# Tuning a minibinder against the Cdc25 phosphatase Ibp1

The target was the Cdc25 phosphatase Ibp1 from Sordariomycetes.

Target sequence: MSRFTIANLPRMEVAALSEQLRTLQAPDNSIAVVDVRDGDHIGGHIKGSKWVPSHQFDAQLPTLLRQLENTQTVVFHCALSKQRGPSAALQYIRAREAEHGAASIAAPDSANMSARTDSNDQRTSELEGEAHQKYTPVAQKVCVLRGGFSKWQEAHGTDERLTEAYVKDLWEDY

Starting binder sequence: NSSPEDRRMYRILEARMFEILAKVEDRGTAAYMERVLYKLMNKKDFKSAEIVLNELEKYVKLQ

Predicted complex (target, then binder):
């Protein structure tokens, strides 16, 4: 029994994703974008995204799980985010849960409360020599980019800081 | 009258296009991309045509 369906997968808006991507300054693990388009990837893609074509997704899934093991938020998309993107996200969620347990994925519709920040201890002293070890990040958030690349390119296609290899003519009728 | 440079660029990119498209297994994708590439080259947008060809090479490696 899975907590996730196509209908209840969290969605992220284009504006929210672009804001998070604009604030990335160095390699970090806060957010990753997985683009599962096939040949329709040509014409532009979100800068820094991982291209994992849907027809190869099953074969590449073990590698993707390893690459994203410590990523806090993973955003899947395809051209419109109606079929391939949501399907890939579900497959990914199930595989991660099978490997790391249900707590490794944030709950579908609510802010997860797995970050244990509610400490009743009044100890404010500096932590010295502490090993703040996590076996996995707190619950990983997995979501789908609403509107897919089609909506992304309407807002950000010509922005070279956010979009790579953009060819405008593929998206216009002139 | 196209310039000699434009004719040379067209021929170089067209040859590259045939080489890459022959490797594309999905023939619908190949046909669509051929139309796109000719549109770009005919309007002398050789920069965009080269971008498309570079991305097609990546696509071929992943198919």
């Amino acid at each position: 029994m899975s907590r996730f369906t196509i209908a209840n997968l969290p969605r992220m808006e284009v504006a929210a994703l672009s804001e998070q991507l604009r604030t990335l300054q160095a390699p970090d693990n806060s957010i990753a974008v997985v683009d599962v388009r096939d040949g329709d990837h040509i014409g532009g893609h979100i800068k820094g995204s991982k291209w994992v074509p849907s027809h190869q997704f099953d074969a590449q899934l073990p590698t993707l799980l390893r690459q994203l093991e410590n990523t806090q938020t993973v955003v899947f998309h395809c051209a419109l985010s109606k079929q391939r993107g949501p399907s890939a996200a579900l497959q990914y969620i199930r595989a991660r849960e099978a490997e790391h347990g249900a707590a490794s994925i944030a709950a579908p519709d609510s802010a997860n409360m797995s970050a244990r920040t509610d400490s009743n201890d009044q100890r404010t002293s500096e932590l010295e020599g502490e090993a703040h070890q996590k076996y996995t990040p707190v619950a990983q958030k997995v979501c789908v980019l609403r509107g897919g690349f089609s909506k992304w390119q309407e807002a950000h296609g010509t922005d070279e800081r956010l979009t790579e290899a953009y060819v405008k003519d593929l998206w216009e009728d002139y | 009258n196209s310039s000699p440079e434009d004719r040379r660029m067209y021929r170089i990119l067209e040859a590259r296009m045939f080489e890459i498209l022959a490797k594309v297994e999905d023939r619908g994708t190949a046909a669509y991309m051929e139309r796109v590439l000719y549109k770009l080259m005919n309007k002398k947008d050789f920069k965009s045509a080269e971008i498309v060809l570079n991305e097609l090479e990546k696509y071929v490696k992943l198919q």

All structures and outcomes here are model predictions, and experiments might show something different.

## Candidate 1: K43S, S48Q, E55L, Q63L

The binder's Lys43, in helix 2, formed a salt bridge with the target's Asp169, and Glu55, in helix 3, lay against the target's Ile42 and Ala165. Ser48 and Gln63 only grazed the target. Swapping all four scored far below the starting design, which remained the running best. The binder could no longer be placed reliably, perhaps because two established contacts were disturbed at once.

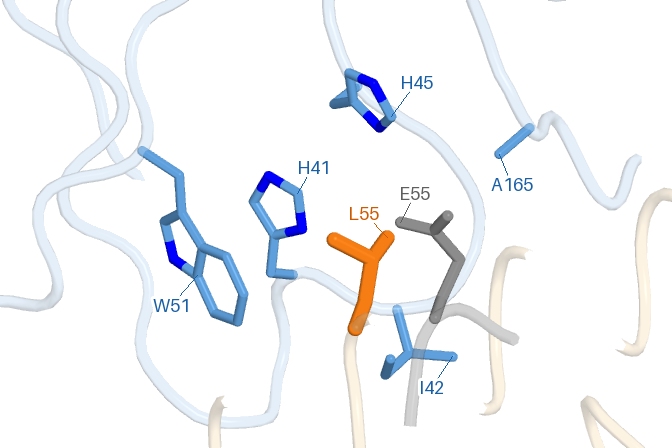
E55L near the target's Ile42 and Ala165, with the old side chain gray, the new one orange and target residues blue. In every panel, a dashed line is a polar contact in that particular model; the text follows the consensus of the predictions, so the two can differ.

## Candidate 2: K43R, I51M, V52H, L56F

Besides Lys43, these swaps replaced three hydrophobic residues in helix 3: Ile51 touched the target's Ala165 and Val167, Val52 its Val167, and Leu56 its Ile42. The candidate fell far below the running best, with no dependable binding mode. Arginine preserved the positive charge, so crowding and added polarity in the hydrophobic patch seem likelier causes.

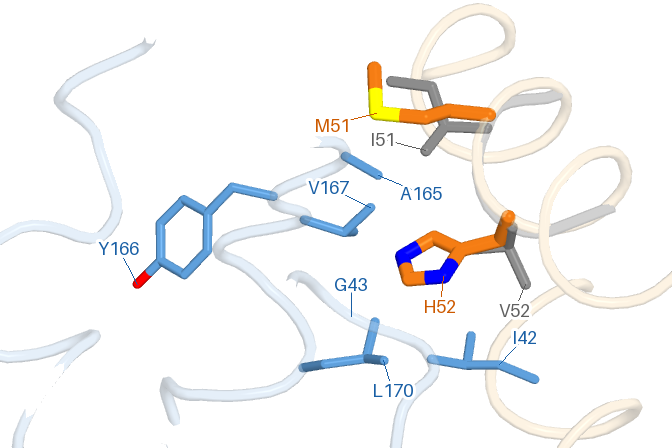
V52H and I51M, laid onto the earlier design's pose, near the target's Ala165 and Val167.

## Candidate 3: V36A

Val36, in helix 2, rested on the target's Leu170. Trimming it to alanine scored above the running best, and the swap was kept. Ala36 only brushed Leu170, so the contacts don't explain the gain, though alanine generally suits a helix better than valine.

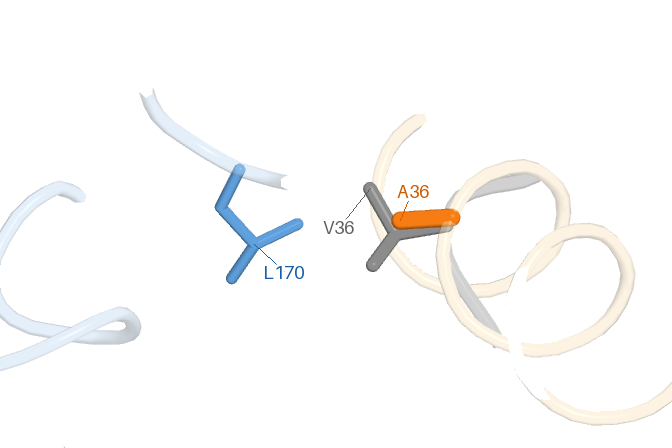
V36A beside the target's Leu170.

## Candidate 4: K43P, L56Y

Lys43 paired with the target's Asp169, and Leu56 met its Ile42. This pair of swaps landed far below the running best, and the binder's position became uncertain. Proline removes the charge and tends to break helices, while tyrosine may be too bulky beside Ile42. Either could account for the loss.

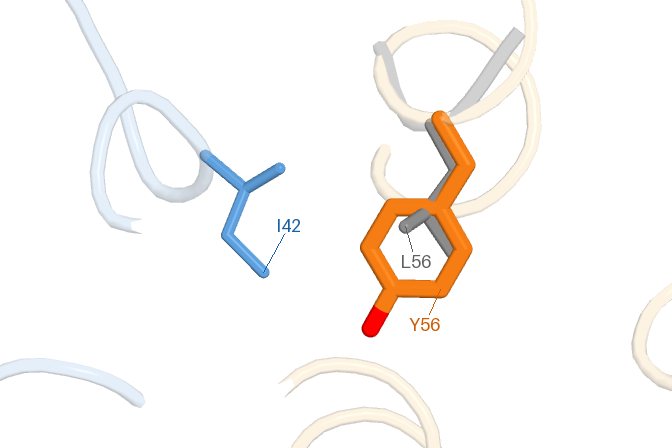
L56Y beside the target's Ile42.

## Candidate 5: L40F, S48V

Leu40, in helix 2, lay across the target's Val167 and Asp169, and Ser48, in helix 3, now also leaned on Val167. The score came in far below the running best. Phe40 kept both partners and added the target's Leu170, while Val48 hardly reached Val167. Extra bulk may have upset the fit around that valine.

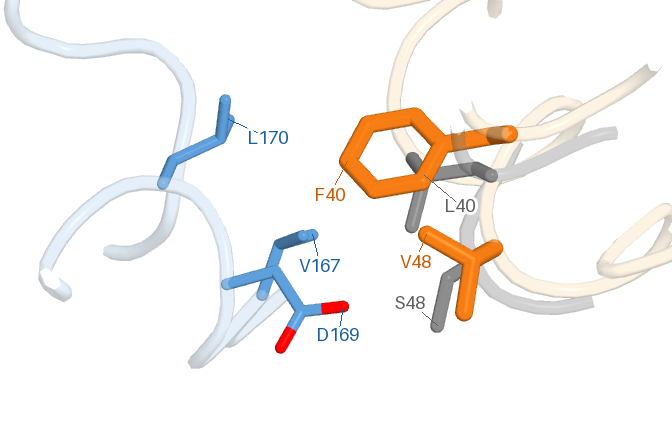
L40F and S48V around the target's Val167, Asp169 and Leu170.

## Candidate 6: S3T, K39R

Neither Ser3, near the binder's N-terminus, nor Lys39, in helix 2, had a lasting target contact. The candidate scored above the running best and replaced it. Arg39 lay against the target's Asp169 and formed a salt bridge, and the binder's Asp45 no longer sat close to that like charge. Thr3 made no steady contact, so arginine's reach is the likelier explanation, though it was not tested alone.

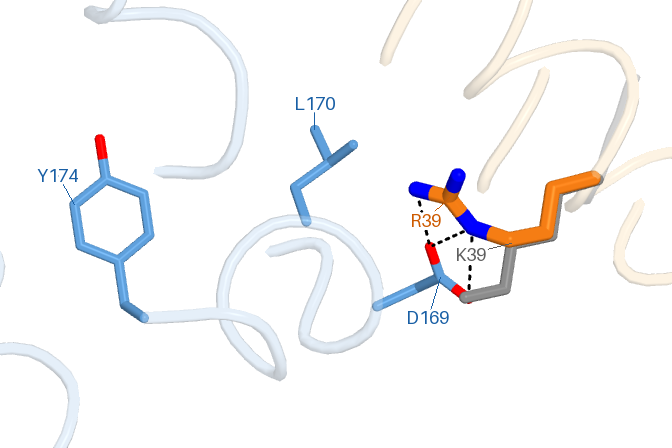
K39R near the target's Asp169, Leu170 and Tyr174.

## Candidate 7: E25R, T29V

Glu25 sat in a binder loop without a steady partner, and Thr29, in helix 2, skimmed the target's Gly39. Together the swaps scored above the running best, and both were carried forward. Arg25 and Val29 showed the same contacts as their predecessors, leaving the gain unexplained.

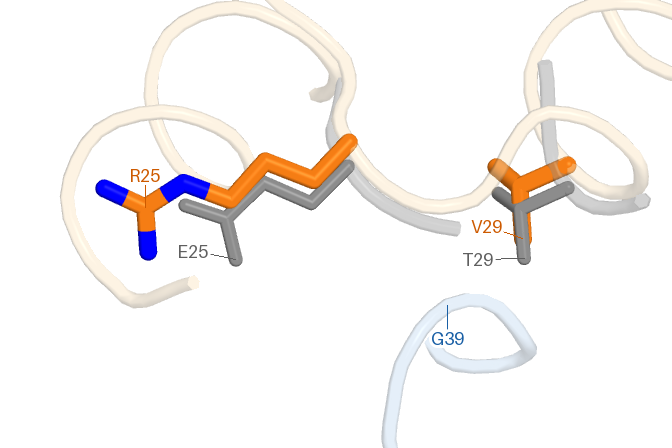
T29V and E25R, with the target's Gly39.

## Candidate 8: R39E, S48D, L56H, Y59F

The binder's Arg39 bridged to the target's Asp169. In helix 3, Ser48 met the target's Val167, Leu56 its Ile42, and Tyr59 its Asp38, Gly39, Ile42 and Trp51. These swaps scored far below the running best, and no convincing complex emerged. Two new acids near Asp169 and Val167 probably brought repulsion and a cost for burying charge, though the other swaps may have contributed.

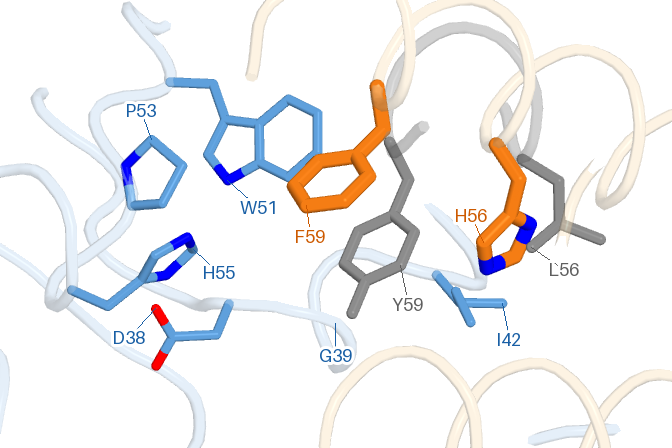
Y59F and L56H near the target's Asp38, Gly39, Ile42 and Trp51.

## Candidate 9: A22P, Y32K, E34R, K61A

Tyr32, in helix 2, lightly touched the target's Leu170 and Asp173, while the binder's Ala22, Glu34 and Lys61 had no regular target partners. Scoring above the running best, this candidate took its place. Lys32 lay along the target's Tyr174 and hydrogen-bonded to it, and the other three still made no steady contact. The new bond may have helped, as might extra positive charge near an acidic target segment, but no swap was isolated.

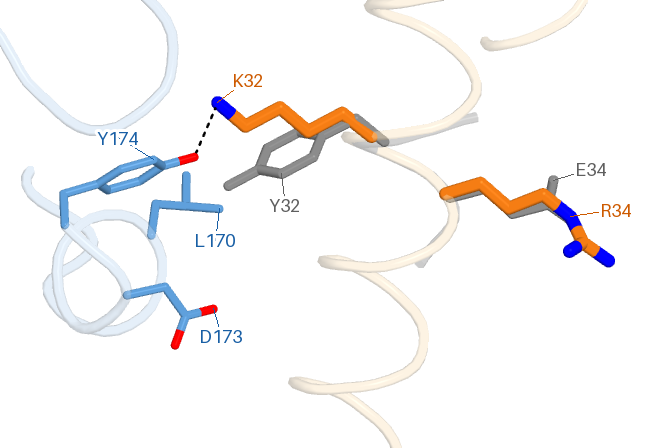
Y32K and E34R, with the target's Leu170, Asp173 and Tyr174.

## Candidate 10: L40N, E55H, L56Y, K58E

Leu40 covered the target's Val167 and Asp169, Glu55 and Leu56 shared its Ile42, and Lys58 grazed its Trp51. The result was far below the running best, with no trustworthy placement. Asparagine probably gave Val167 poor hydrophobic cover, while two new rings may have crowded Ile42.

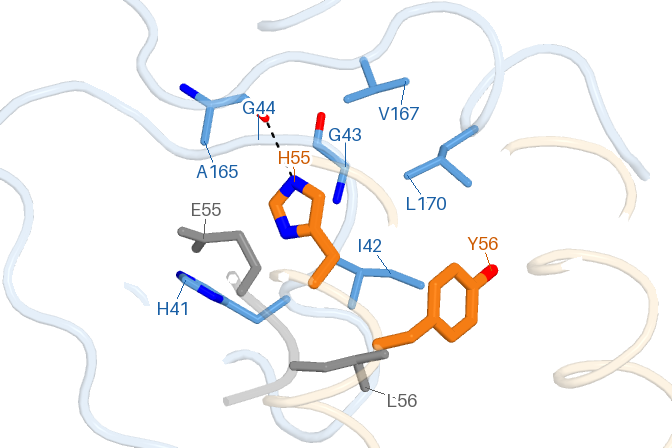
E55H and L56Y around the target's Ile42 and Ala165.

## Candidate 11: M33A

Met33 reached from helix 2 to the target's Ile42. This single swap dropped the score far below the running best. Ala33 made no lasting contact, the binder's Tyr59 also left Ile42, and Lys32 lost its hydrogen bond to the target's Tyr174, although Ala36 settled onto the target's Leu170. Methionine's long hydrophobic chain apparently both covered Ile42 and held neighboring contacts in place.

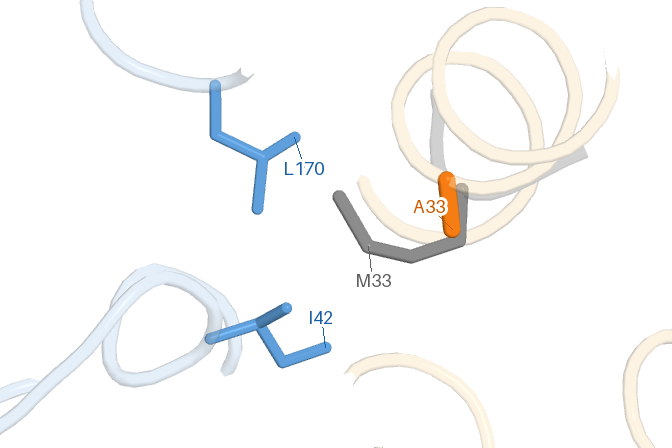
M33A near the target's Ile42 and Leu170.

## Candidate 12: R39Y

The binder's Arg39 lay against the target's Asp169 and paired with its charge. Tyrosine scored about level with the running best, so arginine stayed. Tyr39 touched the target's Asp169 and Tyr174, and Ala36 gained contact with its Leu170 and Tyr174. However, the salt bridge and the Lys32 hydrogen bond disappeared, and the binder's Asp45 again approached Asp169. Added packing seems to have offset the poorer polar interactions.

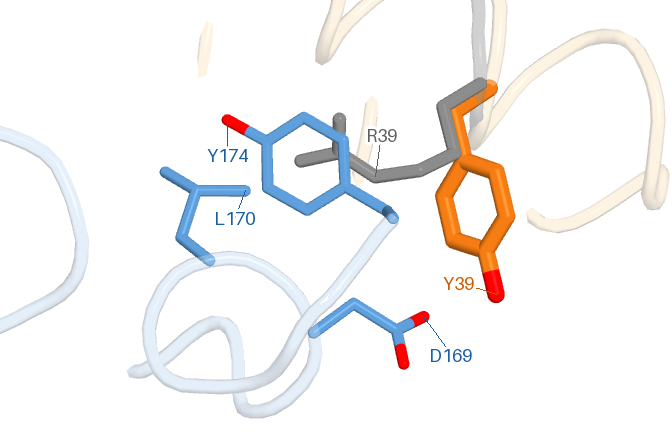
R39Y near the target's Asp169, Leu170 and Tyr174.

## Candidate 13: V29S, E55N

Val29 by now sat against the target's Gly39, and Glu55 against its Ile42 and Ala165. Shortening or slimming both put the score far below the running best. Asn55 hydrogen-bonded to the backbone of Ile42 and Ala165, but Ser29 lost its contact, and the binder's Leu40 and Ser48 came away from the target's Val167. The new bonds apparently could not repay the lost packing.

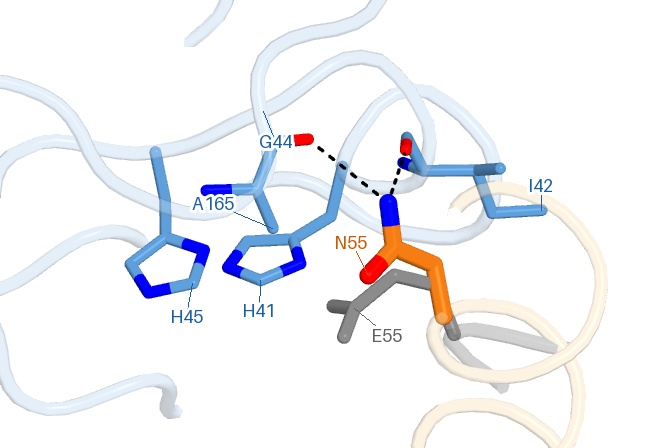
E55N near the target's Ile42 and Ala165.

## Candidate 14: I51L, L56M

The binder's Ile51 rested on the target's Ala165 and Val167, and Leu56 on its Ile42. These conservative swaps scored below the running best. Both new residues kept the same partners, so the contacts offer no explanation, though exact side-chain shape may matter here.

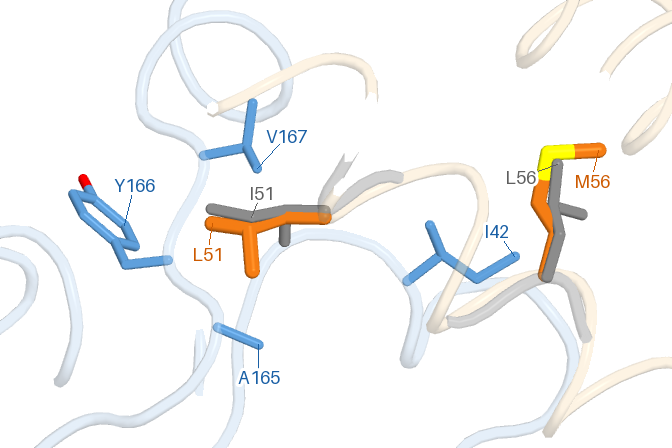
I51L and L56M near the target's Ile42, Ala165 and Val167.

## Candidate 15: V52F, Y59I

Val52 touched the target's Val167, while Tyr59 spread over its Asp38, Gly39, Ile42 and Trp51. The pair finished far below the running best, without a well-defined complex. Phenylalanine may have overfilled one site while isoleucine left the other poorly covered.

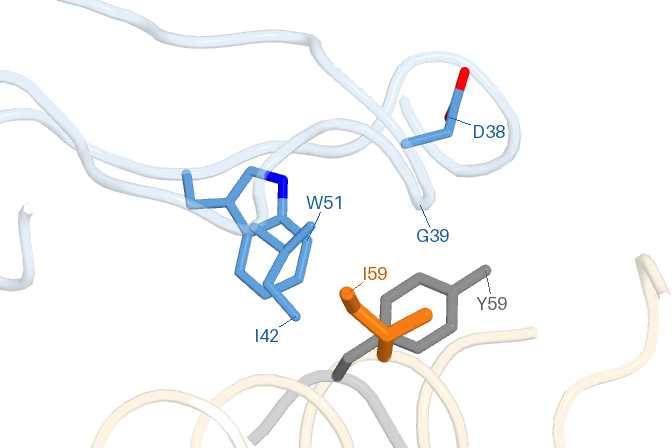
Y59I near the target's Asp38, Gly39, Ile42 and Trp51.

## Candidate 16: E55F, Y59N

Glu55 and Tyr59, one turn apart in helix 3, both bordered the target's Ile42. Replacing them scored far below the running best and left the docking uncertain. Asparagine probably could not cover tyrosine's broad patch, and phenylalanine may have fitted poorly between the target's Ile42 and Ala165.

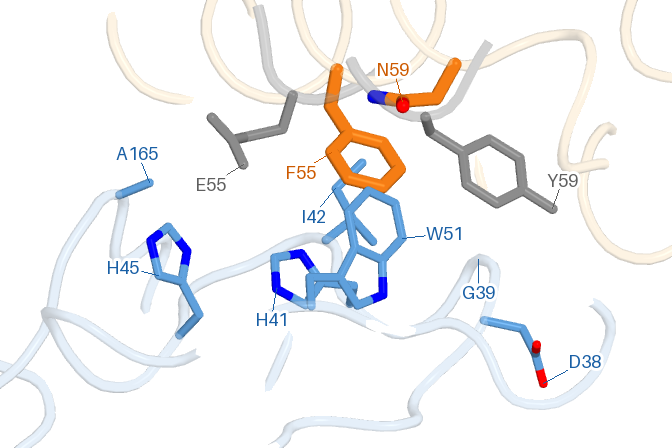
E55F and Y59N near the target's Ile42, Trp51 and Ala165.

## Candidate 17: I51W, L62S

The binder's Ile51 met the target's Ala165 and Val167. Leu62, late in helix 3, lay on the target's Trp51 and Pro53 and made a backbone hydrogen bond to its Gln56. This candidate ended far below the running best. The new tryptophan kept isoleucine's partners, but Ser62 only skimmed the target's His55 and Gln56. Helix 2 found different contacts, including a salt bridge from Arg35 to the target's Asp173, while Arg39 and Ser48 lost theirs. Added bulk and a lost hydrophobic anchor may have shifted the binder.

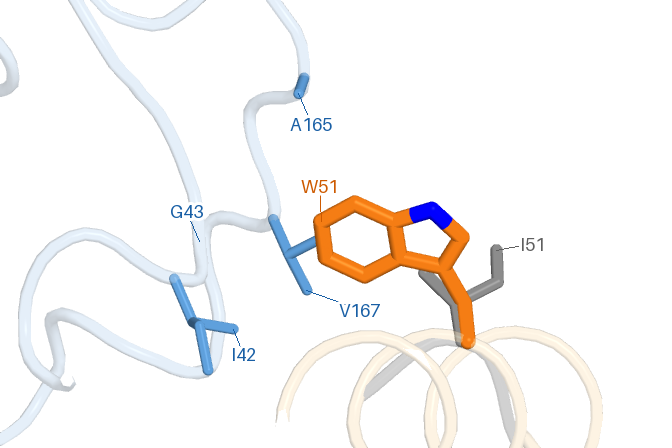
I51W near the target's Ala165 and Val167, with the old binder laid onto the new pose.

## Candidate 18: V52L, E55Q

Val52 leaned on the target's Val167, and Glu55 on its Ile42 and Ala165. The swaps scored below the running best. Leu52 additionally reached the target's Leu170 and Gln55 kept both partners, but Lys32 lost its hydrogen bond to the target's Tyr174. The larger leucine may have nudged helix 2, or glutamate's charge may have mattered.

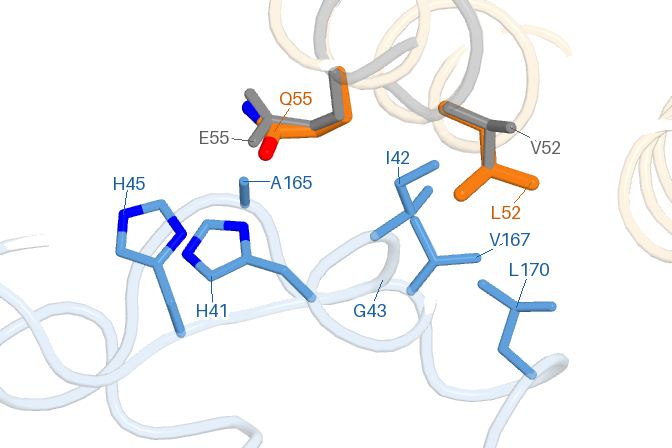
E55Q and V52L near the target's Ile42, Ala165, Val167 and Leu170.

## The best design and what Ibp1 wants

Candidate 9 was the overall best. Carrying S3T, A22P, E25R, T29V, Y32K, E34R, V36A, K39R and K61A, it scored far above the start, with a confidently predicted interface.

Final binder sequence: NSTPEDRRMYRILEARMFEILPKVRDRGVAAKMRRALYRLMNKKDFKSAEIVLNELEKYVALQ

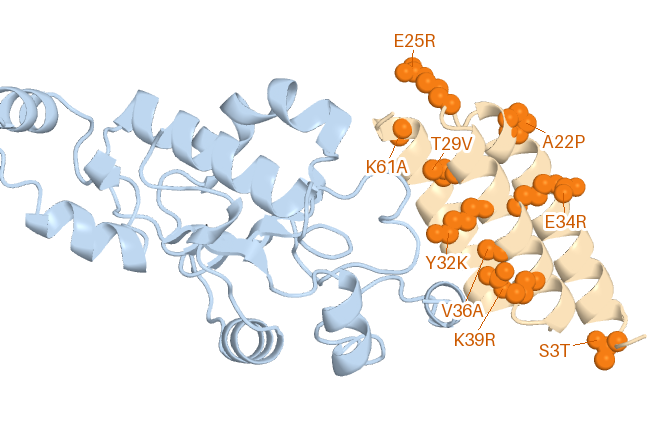
The final complex, with the target pale blue, the binder pale orange and side chains that differ from the start as orange spheres.

The predictions favor closely fitted cover for two hydrophobic residues on the target. Its Ile42 was surrounded by the binder's Met33, Glu55, Leu56 and Tyr59, and the long side chain at position 33 had the clearest individual support. Its Val167 was covered by the binder's Leu40, Ile51, Val52 and small Ser48. Further along helix 3, the models favor aromatic Tyr59 and hydrophobic Leu62 against the target's Trp51.

Near the target's Asp169 and Tyr174, the predictions favor long, positive side chains at binder positions 32, 39 and 43, although tyrosine served about equally at 39. Alanine was preferred to valine at binder position 36.

The models argue against new rings in the aliphatic core, acids near the target's Asp169, proline at binder position 43, and shrinking binder residues 33, 59 or 62. Most of these warnings rest on combined swaps, so individual blame is uncertain. Still, every candidate that altered the contacting residues of helix 3 scored lower, and the predicted gains came from helix 2 and positions outside the interface.